# Mutations in an antibody Fv against Gem-associated protein 7-like isoform X2

The target, from *Diaphorina citri*: MDVDRTSSRSDEEIAAEMREKFLKTMSSLSGQPCTINMFERTVVTAEFQGTNSDLTEFYVRNLKTPIGTFHEHALLRVDDIVDIEI

The starting Fv: VH: EVQLVESGGGLVQPGGSLRLSCAASEIPIFFHAMRWVRQAPGKGLEWVSDIKNSRYKSYADSVKGRFSISRDNSKNTMYLQMSDLRAEDTAVYYCARSSSRLRYAFDVWGQGTTVTVSS VL: DIQMTQSPASLSASVGDRVTISCQASQDISNELNWYQHKPGRAPKLLIFDATSLHTGVPSRFSGSGSGTHFTLTISSLQPEDIATYYCLQNYNDPSTFGGGTKVEIK

Predicted complex (target, then binder):
């Protein structure tokens, strides 16, 4: 019996692997300090906590604004974010 | 370490369509602006498209109206939907990310996926 | 669009030589210029961002200089692994635009 297949992974197998890595990453980020660059050049700091199921919002704790306002809990819209650095 | 993996390239006839994917690992794709860059055979690098979020997308003039960039945050994947493909769209397509820490330099790149448009 | 002009288009040098590549912008871009190394069949690799800042893991023989409209990438002592095409990229205005590239070869 001839074996003529290569050992390369399919696109579906690669996609499944990348999705698994993403889920592990999201779990590991909970509680991590982050710097969030918002539109209008506003930069805030907080602790990342989690996201809603469709990833349109994310929850943070201890949000600090540039003018010194503090929010123990905050919900941010993903579409208002330019960049998040953890 | 952060990895980007492109897929969906192939051989297609002029006027055809193809969807490229860029899957990300180790970091949520919505954390950073994402890019498509291409290199035609024997040519230099050419920026194609950017996405920052659902409202802020941009395109090179050469692809405007024919290509559409999007992302699916739940799959941690960015897409490039290519339509009305032409011979000059033949290239290796790279995805890349940029971050504010590096003043939005394109710091992480995938290995590329090849699109060939020929009759 | 901001046009980026690189020179020379190609060069050939010996191992150990000092190599200099120029990039000229069609307008003032402050320091928002990045340098990339690209080898065939490989992903492009960031070398320098913000005109002068060395990216993590890049050998110290690479350096960048300039601001405004004229920028330079220097390799202080060319090594065999530095054979590649080098690109500048401006990030000052959309669309981001690349220079035409400089192919570096070993004699």
């Amino acid at each position: 019996m001839d074996v003529d297949r290569t050992s390369s992974r399919s696109d579906e197998e690669i996609a499944a692997e990348m999705r698994e890595k993403f889920l592990k990453t999201m779990s590991s980020l909970s509680g991590q300090p982050c710097t969030i660059n918002m539109f209008e050049r506003t930069v805030v700091t907080a602790e990342f906590q989690g996201t809603n199921s469709d990833l349109t919002e994310f929850y943070v704790r201890n949000l600090k604004t540039p003018i010194g306002t503090f929010h123990e809990h905050a919900l941010l819209r993903v579409d208002d974010i330019v960049d998040i650095e953890i | 370490e952060v990895q980007l993996v492109e897929s969906g390239g192939g051989l297609v006839q002029p006027g055809g369509s193809l969807r490229l994917s860029c899957a990300a690992s180790e970091i949520p794709i919505f954390f950073h602006a994402m890019r498509w860059v291409r290199q035609a055979p024997g040519k230099g690098l050419e920026w194609v498209s950017d996405i920052k979020n659902s409202r802020y997308k941009s395109y090179a003039d050469s692809v405007k109206g024919r290509f559409s960039i999007s992302r699916d945050n739940s799959k941690n994947t960015m897409y490039l939907q290519m339509s009305d493909l032409r011979a000059e769209d033949t290239a290796v397509y790279y995805c890349a990310r940029s971050s504010s820490r590096l003043r939005y330099a394109f710091d992480v790149w995938g290995q590329g996926t090849t699109v060939t448009v020929s009759s | 669009d901001i046009q980026m002009t690189q020179s020379p288009a190609s060069l050939s040098a010996s191992v150990g030589d000092r190599v200099t590549i120029s990039c000229q912008a069609s307008q003032d871009i402050s320091n928002e210029l990045n340098w990339y190394q690209h080898k065939p069949g490989r992903a492009p690799k960031l070398l320098i961002f913000d005109a002068t800042s060395l990216h993590t893991g890049v050998p110290s023989r690479f350096s960048g200089s300039g601001s405004g409209t004229h920028f330079t990438l220097t390799i202080s002592s060319l090594q065999p692994e530095d054979i590649a095409t080098y690109y500048c990229l401006q990030n000052y205005n959309d669309p981001s635009t690349f220079g035409g590239g400089t192919k570096v070869e070993i004699k």

The site combined a hydrophobic patch, including target F22, M26, L29, F58, I84 and I86, with a polar stretch containing N37, D79, D83 and E85. The starting contacts came from the heavy chain (HC) rather than the light chain (LC). Below, binder residues carry their chain prefix and are numbered sequentially along that chain, while unprefixed residues belong to the target.

All structures and changes in binding came from computation, not experiment. Each candidate was compared with the parent sequence, the best design up to that point.

## HC F31W

Replacing HC F31 in CDR-H1 with tryptophan was predicted to diminish binding. The phenylalanine lay against target L29, I84 and I86 and shared a backbone hydrogen bond with I84. Tryptophan kept all of this and also reached M26 and F58, so the contacts did not explain the loss.

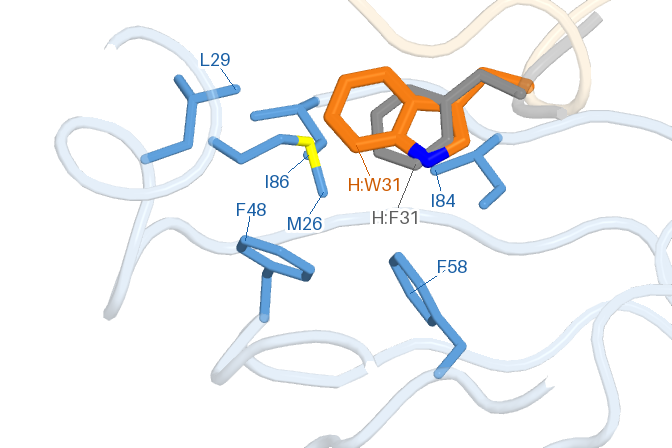
HC F31W beside target M26, L29, F58 and I84, with the old side chain gray, the new one orange and target residues blue. Dashes in these pictures mark polar contacts in a single prediction; only those that persist from model to model count as bonds in the text.

## HC Y56H

Computed binding went down with HC Y56H in CDR-H2. Both rings rested on target F39, but the smaller, more polar histidine may have been a poorer partner for it. Farther away, HC S100 lost its backbone hydrogen bond to E85.

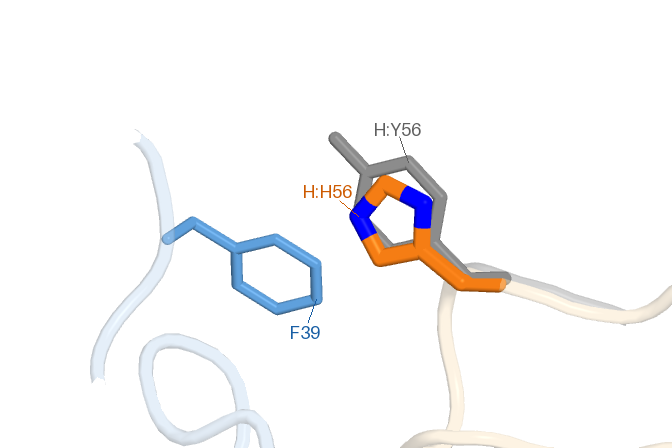
HC Y56H next to target F39.

## HC E26K and HC N53I

Together, HC E26K and HC N53I gave a large predicted loss. HC E26 had only grazed target K21 and T25, whereas HC N53 had contacted F39 and hydrogen-bonded to the D79 backbone. Isoleucine's side chain cannot form that bond, but the candidate could not be placed reliably, and neither mutation was tested alone.

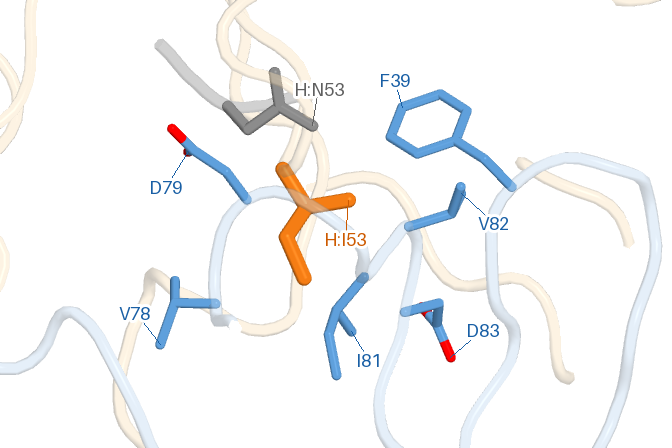
HC N53I, overlaid on the parent's pose, near target F39, D79 and I81.

## HC Y56V

The HC Y56V candidate underperformed in silico. Its position on the target was uncertain, leaving the valine's contacts unknown. Taken with the histidine result, this suggested that target F39 was better served by a broad aromatic ring.

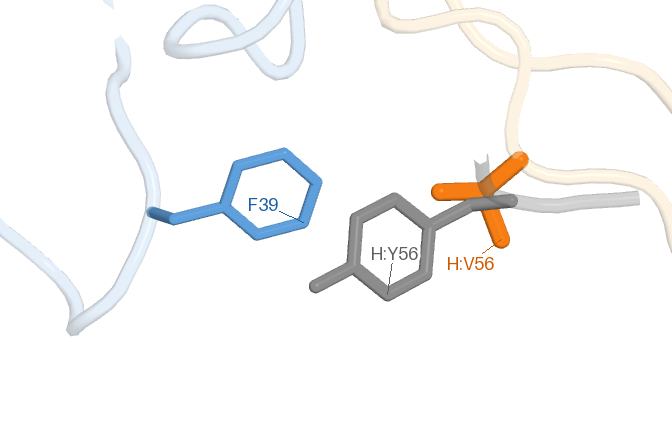
HC Y56V and target F39.

## HC F30Y

HC F30Y was predicted to be deleterious. Phenylalanine sat among target L55, V78 and I84; tyrosine kept V78 but traded the others for F58. Burying a hydroxyl among nonpolar side chains is costly, which may have displaced the ring.

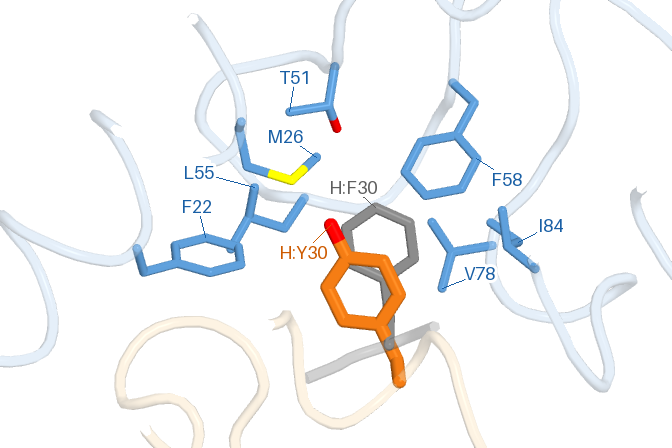
HC F30Y among target L55, F58, V78 and I84.

## HC P28V

HC P28V was predicted to boost binding. Proline had touched target F22 and M26, while valine touched F22 and T25. Nearby, HC F31 gained contact with M26 and F58, and in CDR-H3, HC S99 gained a hydrogen bond to E85. Releasing proline's backbone constraint may have let CDR-H1 settle into the hydrophobic patch. This candidate became the parent sequence.

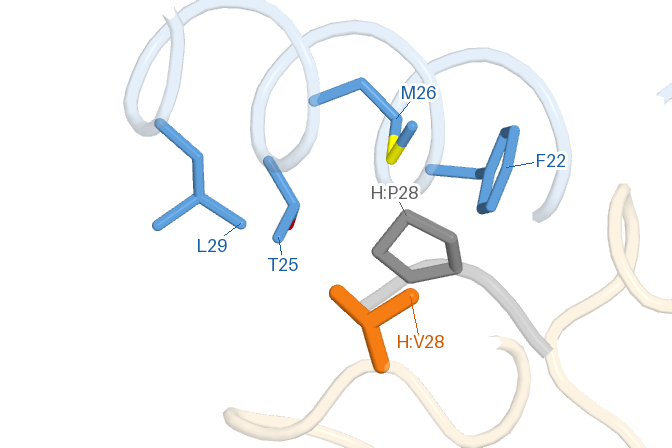
HC P28V beside target F22, T25 and M26.

## HC S100N and HC Y104S

Combining HC S100N with HC Y104S produced a predicted loss. HC S100 had hydrogen-bonded to target N37, D83 and E85, but asparagine bonded only to D83. HC S104 also bonded to D83, in place of the tyrosine's packing against V82 and D83, and HC R101 lost its salt bridge to E85. Either mutation could have been responsible.

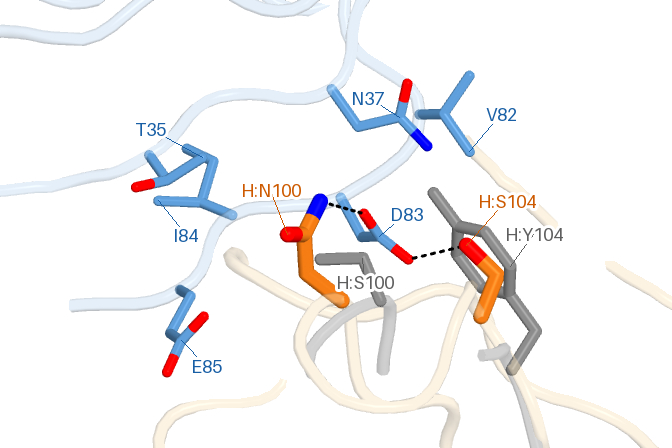
HC S100N and HC Y104S with target N37, V82, D83 and E85.

## HC F31I and HC Y56F

Computed binding fell sharply with HC F31I plus HC Y56F. In the parent sequence, HC F31 filled a pocket formed by target M26, L29, F48, F58, I84 and I86, and HC Y56 lay on F39. No dependable structure emerged for the candidate. Isoleucine may have underfilled the pocket, although its effect was not isolated.

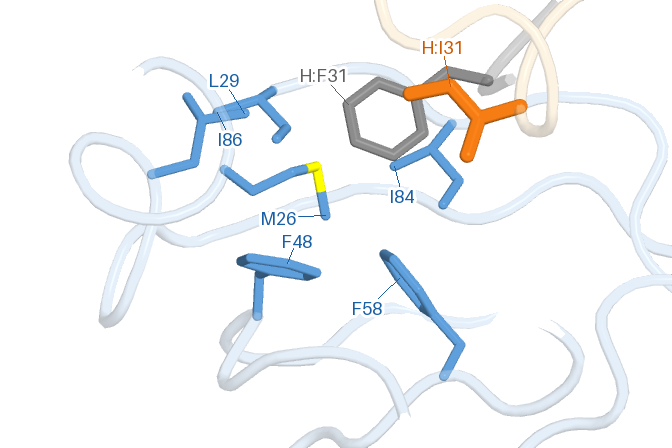
HC F31I among target M26, L29, F48, F58, I84 and I86.

## HC S100A

HC S100A was predicted to diminish binding. Alanine remained against target D83 and E85 and kept a backbone hydrogen bond to D83, but the serine's side-chain bonds disappeared. HC S99 and HC R101 also lost polar links to E85, suggesting that the hydroxyl helped organize the surrounding loop.

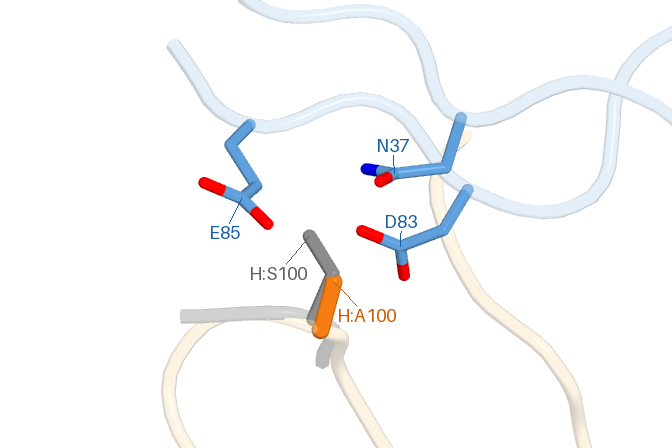
HC S100A facing target N37, D83 and E85.

## HC S100T

With HC S100T, computed binding went down. Threonine retained a hydroxyl and still hydrogen-bonded to target D83, but no longer to N37 or E85. Its extra methyl group probably prevented the orientation that serine could adopt.

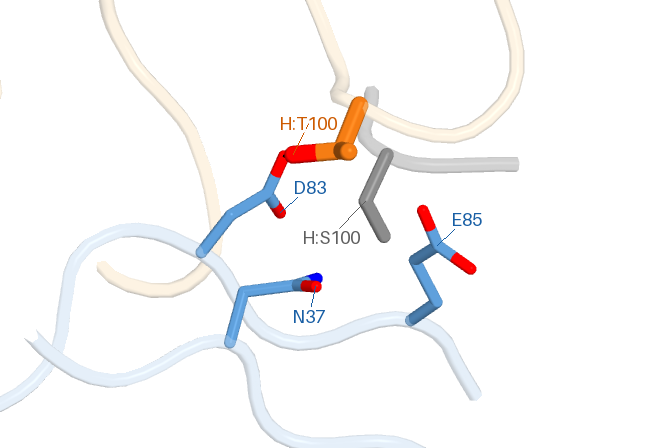
HC S100T near target N37, D83 and E85.

## HC S99R and HC Y104F

The candidate carrying HC S99R and HC Y104F outperformed the parent sequence in silico. Arginine replaced serine's hydrogen bond to target E85 with a salt bridge and close packing, while phenylalanine preserved the tyrosine's contacts with V82 and D83. Charge pairing was a plausible explanation, but the mutations were not separated. Both were carried forward.

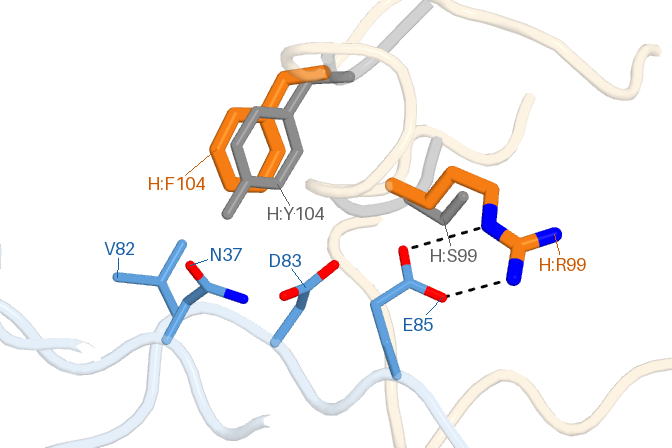
HC S99R and HC Y104F with target V82, D83 and E85.

## HC F31L

HC F31L brought a predicted loss. Leucine kept the backbone hydrogen bond and packing with target I84 but lost the rest of the pocket. Hydrophobicity alone apparently could not replace the reach and flat shape of the phenyl ring.

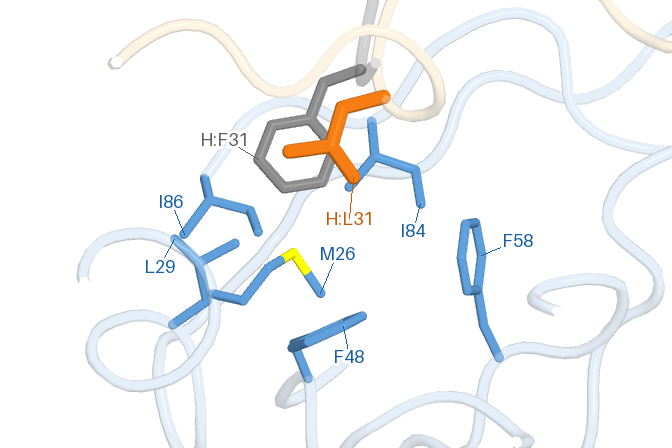
HC F31L amid target L29, F48, F58 and I84.

## HC F31Y and HC F104V

HC F31Y with HC F104V was predicted to be strongly deleterious. The binding geometry was too uncertain to interpret. A hydroxyl in the nonpolar pocket around HC F31, or removal of the ring lying on target V82 and D83, could each have contributed.

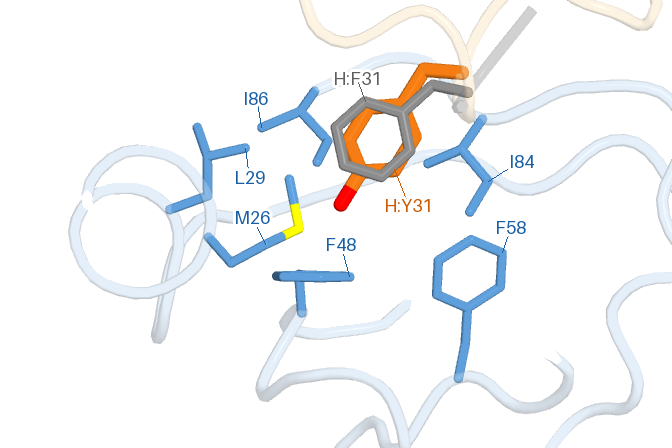
HC F31Y, overlaid on the parent's pose, among target L29, F48, F58 and I84.

## HC F31V

On its own, HC F31V caused a large predicted loss. Valine held the backbone hydrogen bond to target I84 and touched F58 and I84, but fell short of M26, L29, F48 and I86. As with leucine, the bond seemed unable to compensate for a partly empty pocket.

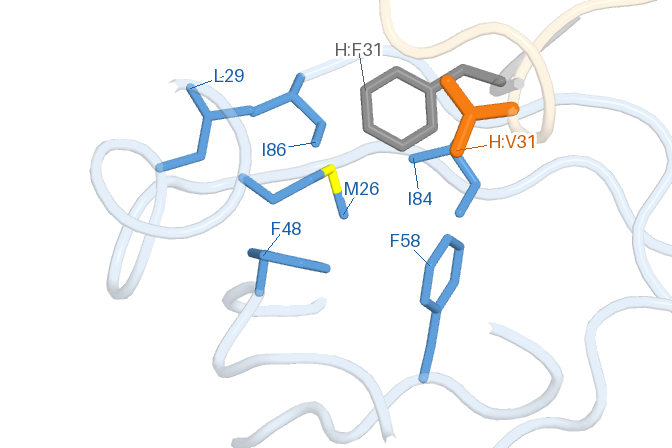
HC F31V with target M26, F58, I84 and I86.

## HC Y56F and HC R101T

The pairing of HC Y56F and HC R101T underperformed in silico. Phenylalanine still rested on target F39. Threonine stayed against E85 but lacked arginine's backbone hydrogen bond to it, as well as the complementary charge. That may have mattered, though a role for the missing tyrosine hydroxyl could not be excluded.

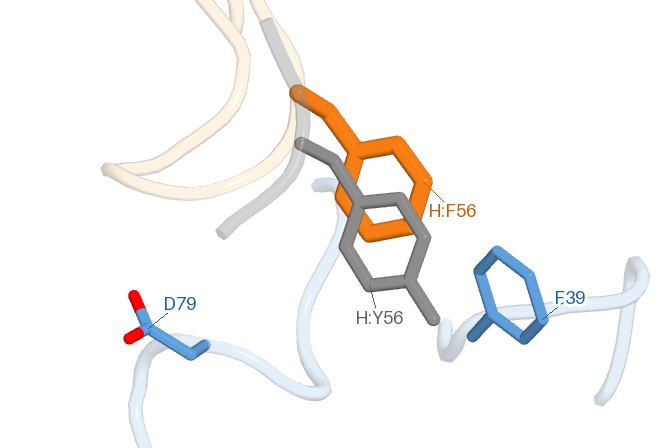
HC Y56F beside target F39 and D79.

## HC A33P

HC A33P gave a large predicted gain. Alanine and proline both only brushed target V82 and D83, so the contacts offered no explanation. Proline restricts the backbone and, at this position, may have held CDR-H1 in a shape suited to binding. The mutation joined the parent sequence.

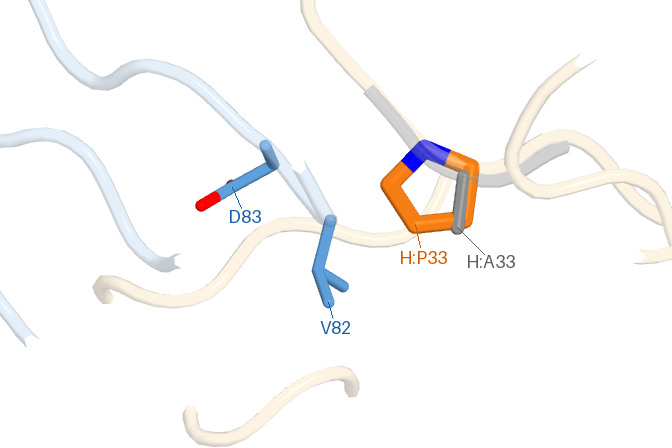
HC A33P near target V82 and D83.

## HC F31L and HC R99N

Computed binding dropped steeply with HC F31L plus HC R99N. Leucine again retained only target I84 of the pocket residues, and asparagine gave up the salt bridge to E85 without finding a stable partner. HC F30 also lost contact with F22 and T51, and HC H32 lost its hydrogen bond to D83. Both the hydrophobic and polar regions therefore appeared to suffer.

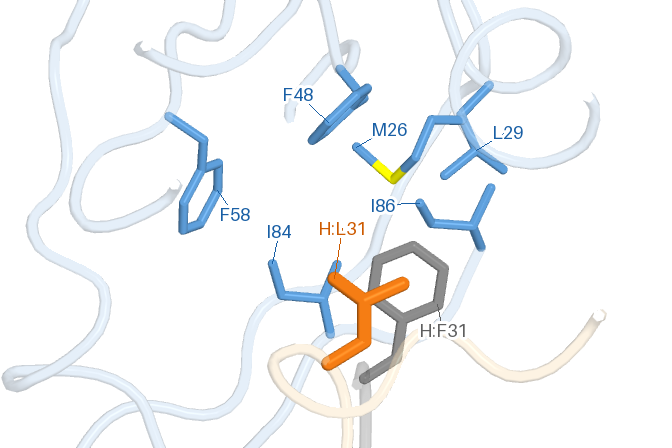
HC F31L among target M26, L29, I84 and I86.

## The final design

The best design carried HC P28V, HC A33P, HC S99R and HC Y104F, with the LC unchanged. It showed a large predicted gain over the start, and its interface was modelled with confidence.

Its sequence: VH: EVQLVESGGGLVQPGGSLRLSCAASEIVIFFHPMRWVRQAPGKGLEWVSDIKNSRYKSYADSVKGRFSISRDNSKNTMYLQMSDLRAEDTAVYYCARSRSRLRFAFDVWGQGTTVTVSS VL: DIQMTQSPASLSASVGDRVTISCQASQDISNELNWYQHKPGRAPKLLIFDATSLHTGVPSRFSGSGSGTHFTLTISSLQPEDIATYYCLQNYNDPSTFGGGTKVEIK

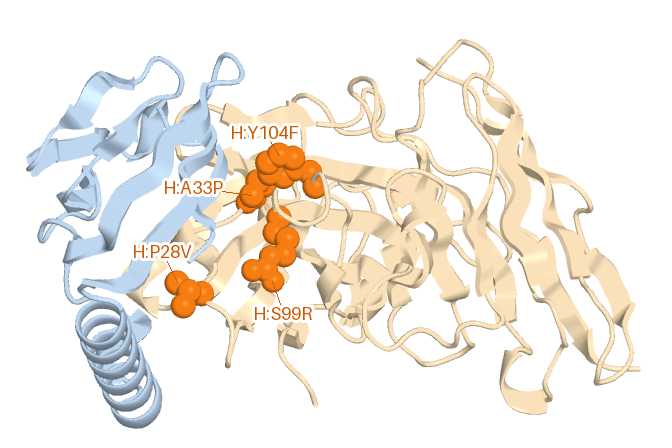
The whole final complex, with the target pale blue, the binder pale orange and side chains that differ from the start as orange spheres.

## What the predictions favored

At the hydrophobic patch, the predictions favored the plain phenyl rings of HC F30 and HC F31. The latter combined pocket filling with a backbone hydrogen bond to target I84, and neither larger nor smaller replacements matched it. Flanking these rings, HC V28 and HC P33 were preferred, possibly for their effects on loop shape.

Along the polar stretch, the predictions favored the small hydroxyl side chain of HC S100, bonded to target N37 and D83, between HC R99 and HC R101, which both paired with E85. Aromatic rings completed the interface, with HC Y56 on F39 and HC F104 on V82 and D83. Support for the arginines, HC F104 and the hydrogen-bonding HC N53 came only from paired mutations and was less certain.

The changes to avoid, by these predictions, were resizing HC F31, adding a hydroxyl to HC F30, shrinking HC Y56, trimming or enlarging HC S100 and, more tentatively, removing positive charge beside target E85.